How a Three-Helix Minibinder Meets a Bacillus DUF2314 Protein

How does a 75-residue protein hold on to a folded domain? Our target is a DUF2314 domain-containing protein from Bacillus, and our binder is a small protein with one short strand and three helices.

Target sequence: MTWYLDNVYELNKEAPYTFYLPSSEVLEKLKVGDLVKLIFVSKNEEEDGFNGERMWVEIIERNEKKFVGELSNEPYRLDLKIGDKISFGMENICGARRSRVSNAGA
Starting design: GELLRKYVNGKSQISKKEFLKQVLDKFKETGSIDKAVDKAEKLFYKYADFDDKVEEEAALEKVKEDIRKILEALQ

Predicted complex (target, then binder):
Amino acid sequence: MTWYLDNVYELNKEAPYTFYLPSSEVLEKLKVGDLVKLIFVSKNEEEDGFNGERMWVEIIERNEKKFVGELSNEPYRLDLKIGDKISFGMENICGARRSRVSNAGA
Amino acid sequence: GELLRKYVNGKSQISKKEFLKQVLDKFKETGSIDKAVDKAEKLFYKYADFDDKVEEEAALEKVKEDIRKILEALQ
Repeated sequence: MTWYLDNVYELNKEAPYTFYLPSSEVLEKLKVGDLVKLIFVSKNEEEDGFNGERMWVEIIERNEKKFVGELSNEPYRLDLKIGDKISFGMENICGARRSRVSNAGA
Repeated sequence: GELLRKYVNGKSQISKKEFLKQVLDKFKETGSIDKAVDKAEKLFYKYADFDDKVEEEAALEKVKEDIRKILEALQ
């Protein structure tokens, strides 16, 4: 595996003036169809030193604090594609957005 | 540390220490709390990533307030 998901709790601790977490209320209400922003970090050294990608993932399963989602945007560099399944936890979520279409149909 | 995550499609990270260093450097350079708080605002917009403008403005106001208190304590 050539990448991992970053830990947002550690980033918030290290950079509290500039890196913020979703509220507990937002996280508690996340459901299938919602979009979350995750930080994908490449394990490979890149020539220009840029090794992270912030990407949106649509939640397709939730079991308490553990999620499965589908990648919703095309990566710049990582060997991933739209629709790929991503497993993640609360500690990986740096942003959230309600889906306008799935909200109406749910 | 001072480790930054550098993102191809988002804002890089800076540590608390590096943030404060740049703000304090501006204060020492100018002798002005207002100019140093402006530097903090510039750093905030450069590095903070928000999807909600209301949350962004609330967070910025907290940062400016905290920085002003720190700088006032140094006078």

Nothing here has been made or assayed: the structures are computed, and so is every effect on binding.

Look first at how the starting design sits. Its strand, R5 to Y7, lies along the target, where the backbone of K6 pairs with the target's N51 and G52 and R5 forms a salt bridge with the target's D6. The loop that follows, V8 to K11, runs past the target's E53 and R54. Helix 1 sets F19 and L20 of the binder against the target's Y17, with F19 also reaching T18. After helix 2, the acids D49 and D51 form salt bridges with the target's K37. Helix 3 adds A59 and V63 against the target's Y20 and Y17.

What happens if the strand's lysine becomes aromatic? The mutation is K6Y. K6 packs on the target's G49 and F50 while its backbone pairs with N51 and G52. This mutant ranks far lower than the starting design, which remains the current lead. The model finds no dependable placement for Y6. A likely reason is that a rigid ring replaces a flexible, charged chain.

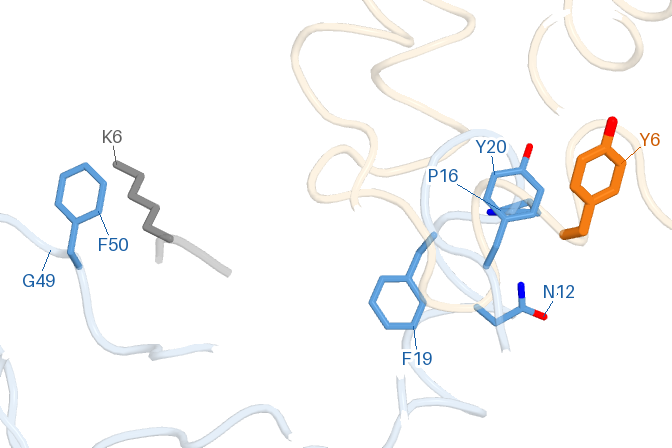
K6Y laid onto the earlier design's pose, with the old side chain gray, the new one orange and target residues including G49 and F50 blue. Only one of the repeated predictions is pictured each time, with dashes for its possible hydrogen bonds; the text follows the consensus of the predictions, so the two can differ.

Can a different ring serve at the end of helix 2? Y47 rests on the target's T18, and the mutation is Y47H. The mutant is predicted to bind more tightly, and H47 is carried forward in the new current lead. H47 still rests on T18, so the contacts alone don't explain the gain; perhaps a smaller, more polar ring suits a threonine better.

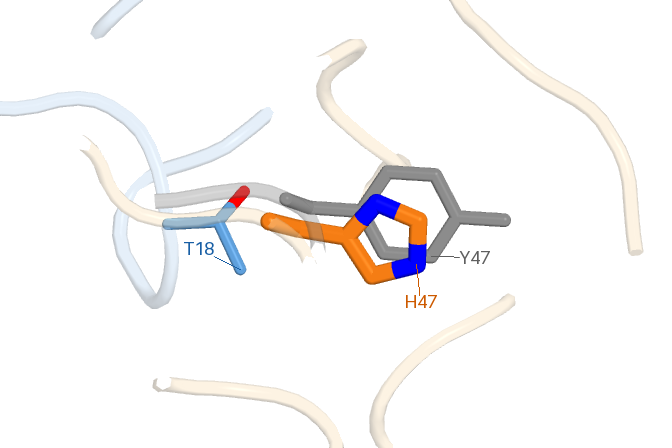
Y47H beside the target's T18.

Suppose two positions change together, K6V in the strand and F19N in helix 1. K6 has the contacts we have met, and F19 packs on the target's Y17 and T18. The double mutant underperforms the current lead in silico by a wide margin, and neither mutation is kept. Neither new residue gets a trustworthy position. Both the lysine's charge and the phenylalanine's ring are gone, and the pair can't tell us which loss matters more.

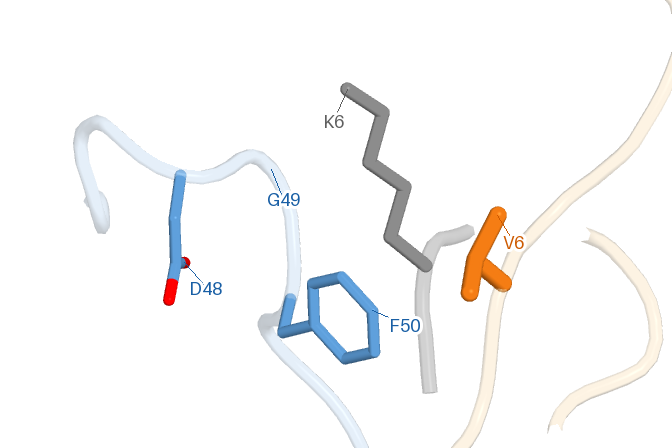
K6V, with the target's D48, G49 and F50.

Does the loop gain from a tyrosine? Here K11Y is joined by I70M. K11 reaches R54 of the target through a backbone hydrogen bond, and I70, in helix 3, only grazes the target's Y17. The mutant ranks about level with the current lead, which stays. Y11 now lies against R54, but M70 has no lasting contact and D66 of the binder loses its hydrogen bond to Y17. Gains and losses may simply offset each other.

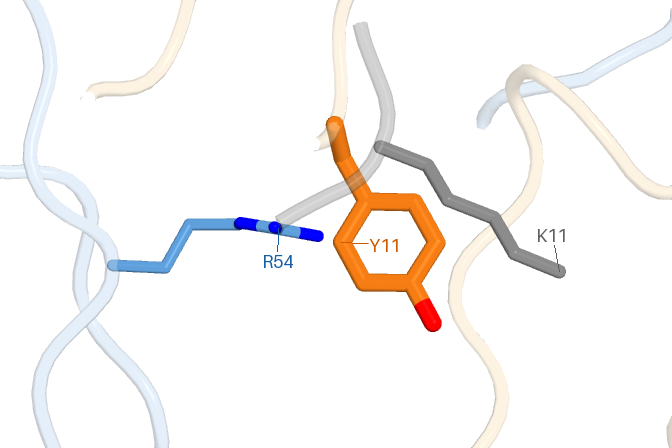
K11Y beside the target's R54.

How much of F19 is needed, and can helix 3 take a charge? The mutations are F19L and A59K. F19 covers the target's Y17 and T18; A59 sits against its Y20. Together they are computed to be strongly unfavorable, and the current lead stands. L19 keeps Y17 but loses T18, as a smaller, non-aromatic side chain might. K59 still meets Y20, so its share of the blame stays open.

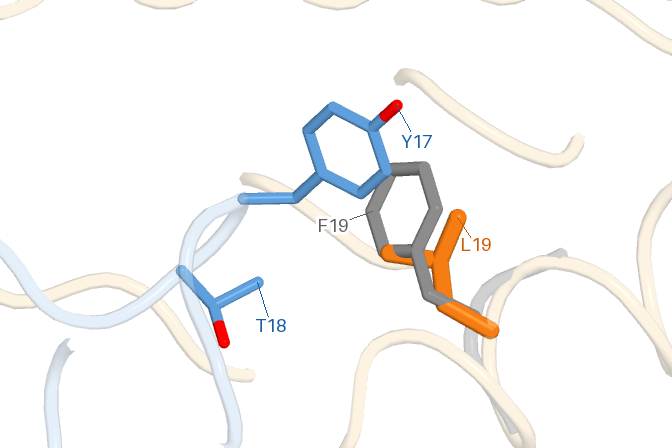
F19L, with the target's Y17 and T18.

What if an amide becomes an acid? N9D comes with I67R. The side chain of N9 hydrogen-bonds to the backbone of the target's R54 and packs on R54 and Y76, while I67 brushes Y17. This mutant ranks far below the current lead, and both mutations are dropped. Neither D9 nor R67 is placed reliably. An acid near an arginine is not an obvious mismatch, so the contacts leave this result unexplained.

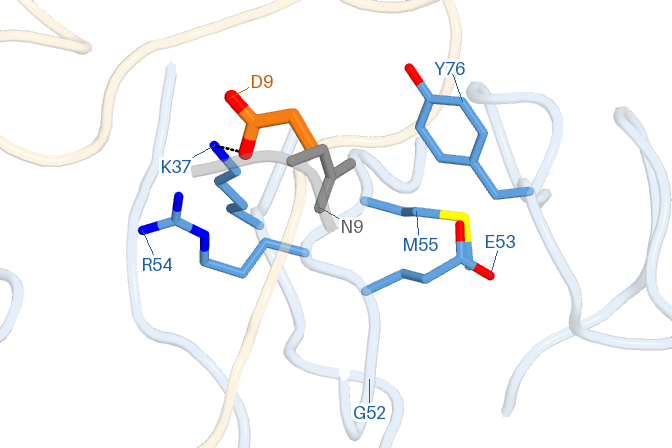
N9D, with target residues including R54, E53 and Y76.

Now consider the entry to helix 1, with Q13P and K16E made together. Q13 packs on the target's F19. K16 packs on P16 and Y17, and its backbone pairs with that of E14. The double mutant outperforms the current lead in silico by a wide margin, so P13 and E16 join H47 in the new lead. P13 touches T18 as well as F19, E16 keeps every contact K16 had, and the backbone of N9 gains a hydrogen bond to R54. Proline's rigidity may steady the loop, but these modest changes don't account for the size of the gain, and neither mutation can claim it alone.

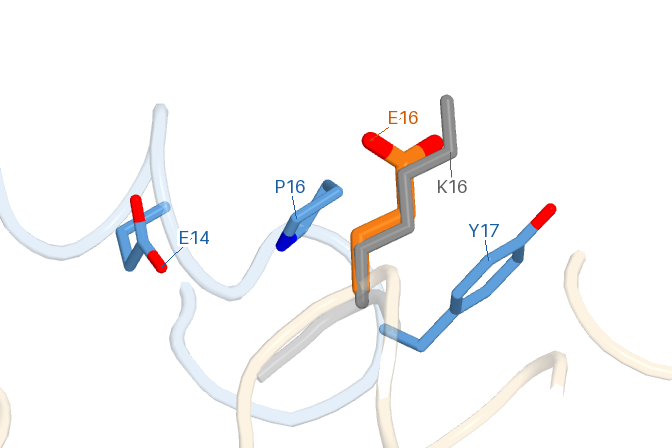
K16E, with the target's E14, P16 and Y17.

Does D51 need its charge? It forms a salt bridge with the target's K37 and packs on W56, and the mutation is D51N. The mutant ranks about the same, so D51 stays. N51 of the binder swaps the salt bridge for a hydrogen bond to K37 and still meets W56. A polar partner for the lysine seems to be enough here.

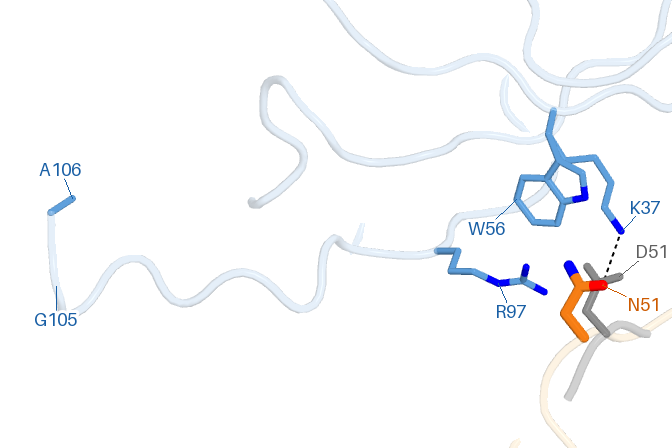
D51N, with target residues including K37 and W56.

Can the strand take a proline while the loop takes a larger ring? The mutations are K6P and P13F. K6 packs on F50 of the target and pairs with N51 and G52; P13 touches T18 and F19. The pair is predicted to bind more weakly, and the current lead is unchanged. P6 pairs only with G52, F13 reaches only F19, and N9 loses its contacts with R54. Proline has no backbone NH to offer a strand, which may explain part of the drop.

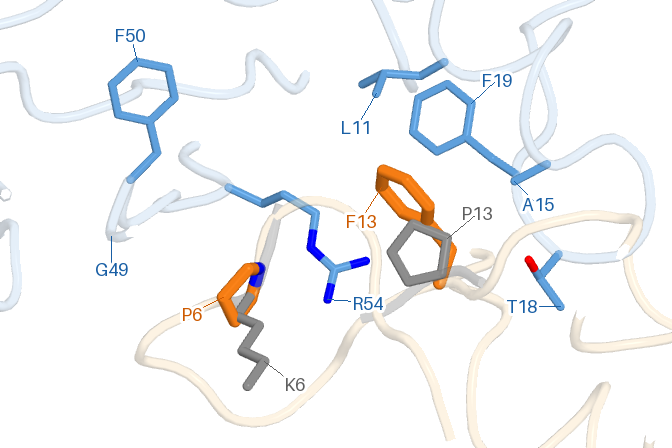
K6P and P13F, with target residues including F50, T18 and F19.

Is there room for tryptophan at V8? This valine packs on the target's F50, E53, Y76 and R77, and its backbone pairs with G52. V8W is computed to be strongly unfavorable, and V8 remains. W8 holds no steady contact with the target, and N9 loses its grip on R54. The likely problem is size: tryptophan is far bulkier than valine.

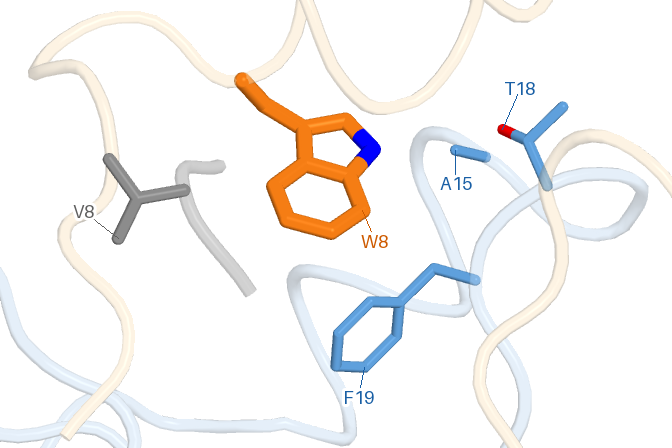
V8W, the old binder laid onto the new pose, with the target's A15, T18 and F19.

What does one added hydroxyl do in helix 2? F44Y is paired with I70F. F44 packs on the target's Y20, and I70 grazes Y17. The mutant comes out level with the current lead, which is kept. Y44 still packs on Y20, F70 finds no lasting contact, and the backbone of N9 loses its bond to R54. Tyrosine and phenylalanine are close in size and both aromatic, which fits so small an effect.

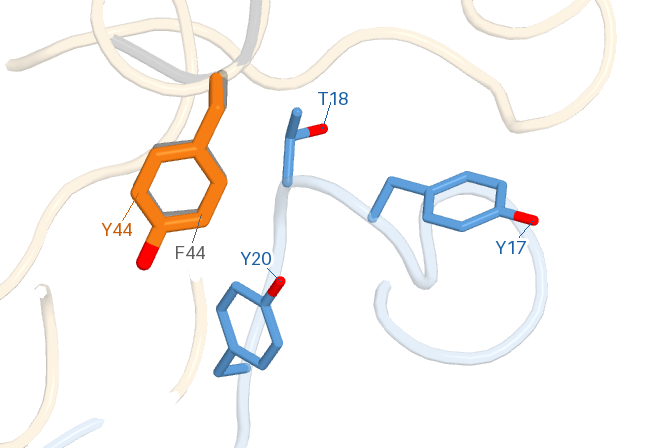
F44Y, with the target's Y17, T18 and Y20.

Could two polar positions turn greasy? The mutations are N9F and D49L. N9 hydrogen-bonds to R54 through both backbone and side chain, and D49 forms a salt bridge with K37 and packs on R54. This mutant underperforms the current lead in silico by a wide margin, and neither mutation stays. F9 and L49 have no reliable positions. Neither side chain can hydrogen-bond or carry charge, a plausible cost here, though the two effects can't be separated.

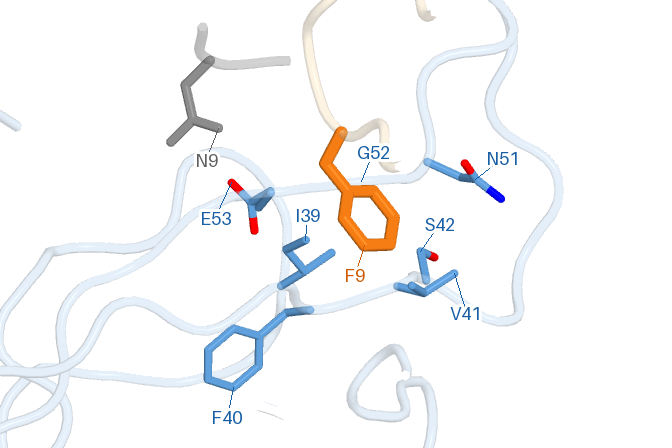
N9F laid onto the earlier design's pose, with target residues including G52 and E53.

What if D51 becomes a tyrosine while E2 becomes the shorter acid? The mutations are E2D and D51Y. D51 has its salt bridge with K37 and its contact with W56; E2 touches nothing steadily. The mutant ranks lower, and the current lead holds. Y51 packs on the target's W56 and G95 but has no bond to K37, and D2 still makes no contact. Losing the charge pair is the likelier cause, though E2D is not ruled out.

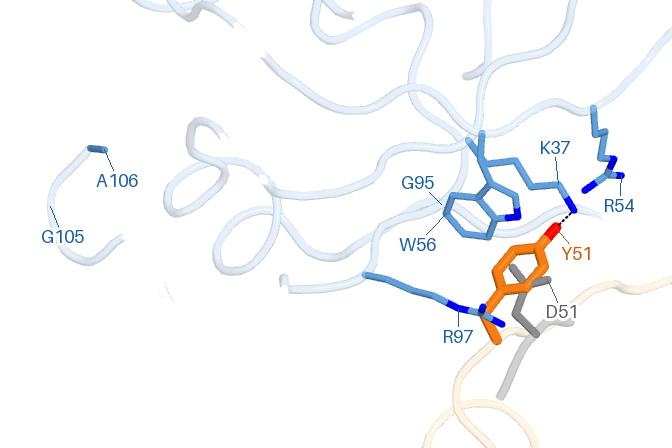
D51Y, with target residues including K37, W56 and G95.

Do residues away from the interface matter? E2L and F27L are made together, and neither E2 nor F27 has steady contact with the target. The mutant ranks about the same, and the current lead stays. The new leucines touch nothing either, though D66 loses its contacts with Y17. Little change is what we might expect from positions off the interface.

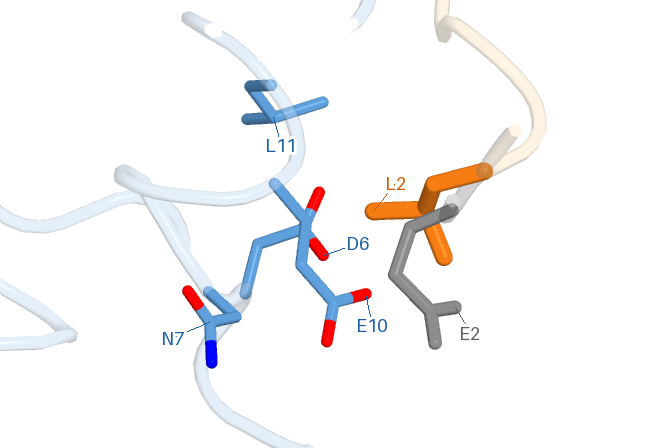
E2L, with the target's D6, N7, E10 and L11.

And if position 47 returns to tyrosine, with a lysine at the start of the loop's last turn? The mutations are S15K and H47Y. S15 packs on the target's E14, and H47 rests on T18. The mutant is predicted to bind far more weakly, so S15 and H47 remain. K15 and Y47 both pack on T18, but the binder now sits differently on the target. The contacts don't say which mutation shifts it.

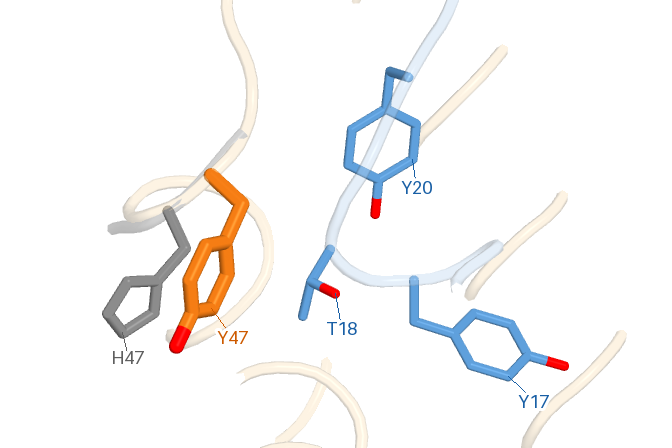
H47Y, the old binder laid onto the new pose, with the target's Y17, T18 and Y20.

What does E2 do on its own? E2T replaces an acid that has no steady contact with a small polar residue. The mutant matches the current lead, which is retained. T2 makes no contact either, so the side chain here seems to matter little.

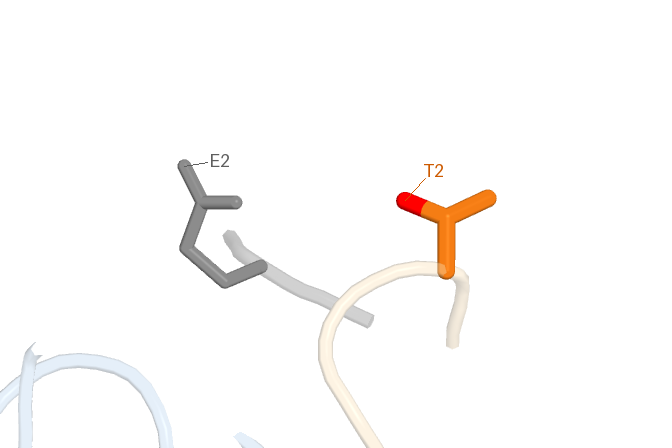
E2T, the old binder laid onto the new pose, with no target residue close enough to draw.

Can a tyrosine stand in for D49, which forms a salt bridge with K37 and packs on R54? The mutation is D49Y. It is computed to be neither favorable nor unfavorable, and D49 stays. Y49 hydrogen-bonds to K37 and packs on K37 and R54, while N9 and D66 lose hydrogen bonds elsewhere. The tyrosine's hydroxyl and ring may make up for the missing charge.

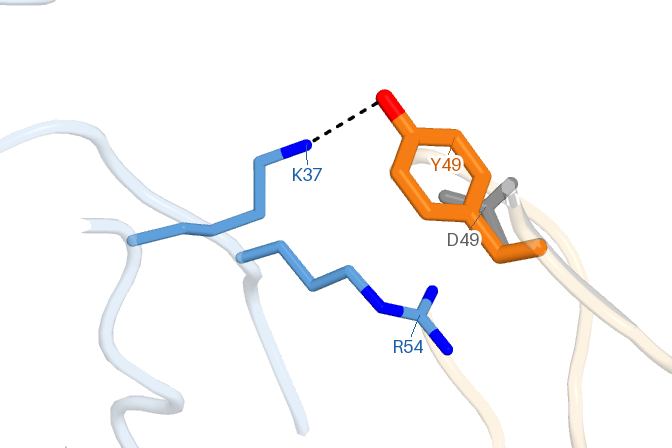
D49Y, with the target's K37 and R54.

What remains if F19 loses its side chain altogether? F19G removes the ring that packs on Y17 and T18. The mutant ranks far lower, and F19 stays. G19 has no dependable placement. With no other mutation present, this points to the ring itself, although glycine may also loosen the helix.

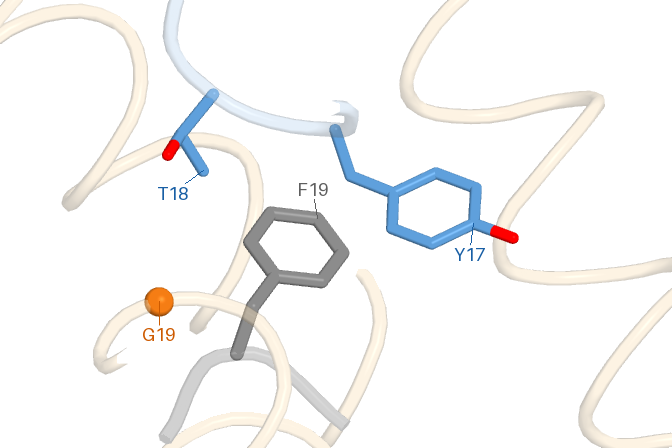
F19G, with the target's Y17 and T18.

The best design, then, is the starting one with Y47H, Q13P and K16E, and it ranks far higher than the start.

Final design: GELLRKYVNGKSPISEKEFLKQVLDKFKETGSIDKAVDKAEKLFYKHADFDDKVEEEAALEKVKEDIRKILEALQ

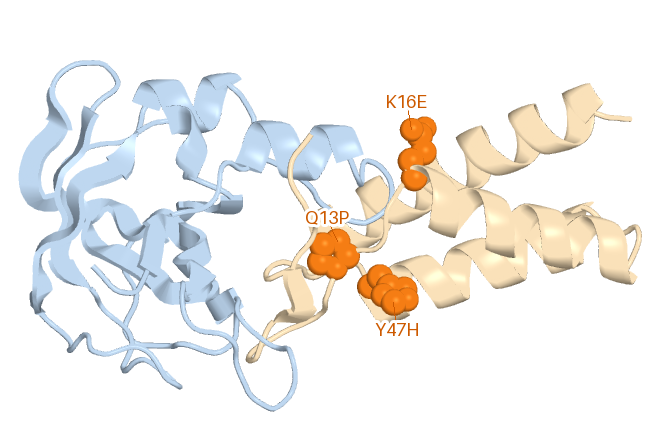
The whole final complex, with the target pale blue, the binder pale orange and the side chains that differ from the start shown as orange spheres.

So what does this target want from a binder? The predictions favor a strand that pairs with the target's N51 and G52 and keeps lysine at position 6: tyrosine alone ranks far lower, and valine and proline also do worse, though each in company. Next to it, position 8 wants something compact like valine, not tryptophan. Asparagine at 9 looks worth keeping for its bonds to R54, but both of its replacements came with a second mutation.

Against the target's Y17 and T18, position 19 wants a full aromatic ring. Glycine alone is computed to be strongly unfavorable, and leucine and asparagine fare badly in pairs. Histidine at 47 is favored over tyrosine beside T18. Proline at 13 and glutamate at 16 are favored as a pair, their separate shares unknown.

Near the target's K37, positions 49 and 51 want side chains that can bond to the lysine. Aspartate serves at both, tyrosine is tolerated at 49 and asparagine at 51; tyrosine at 51 loses that bond and ranks lower, with E2D alongside. Position 2, off the interface, leaves freedom to vary. What the predictions advise against is bulk at 8, a trimmed side chain at 19, and giving up lysine at 6.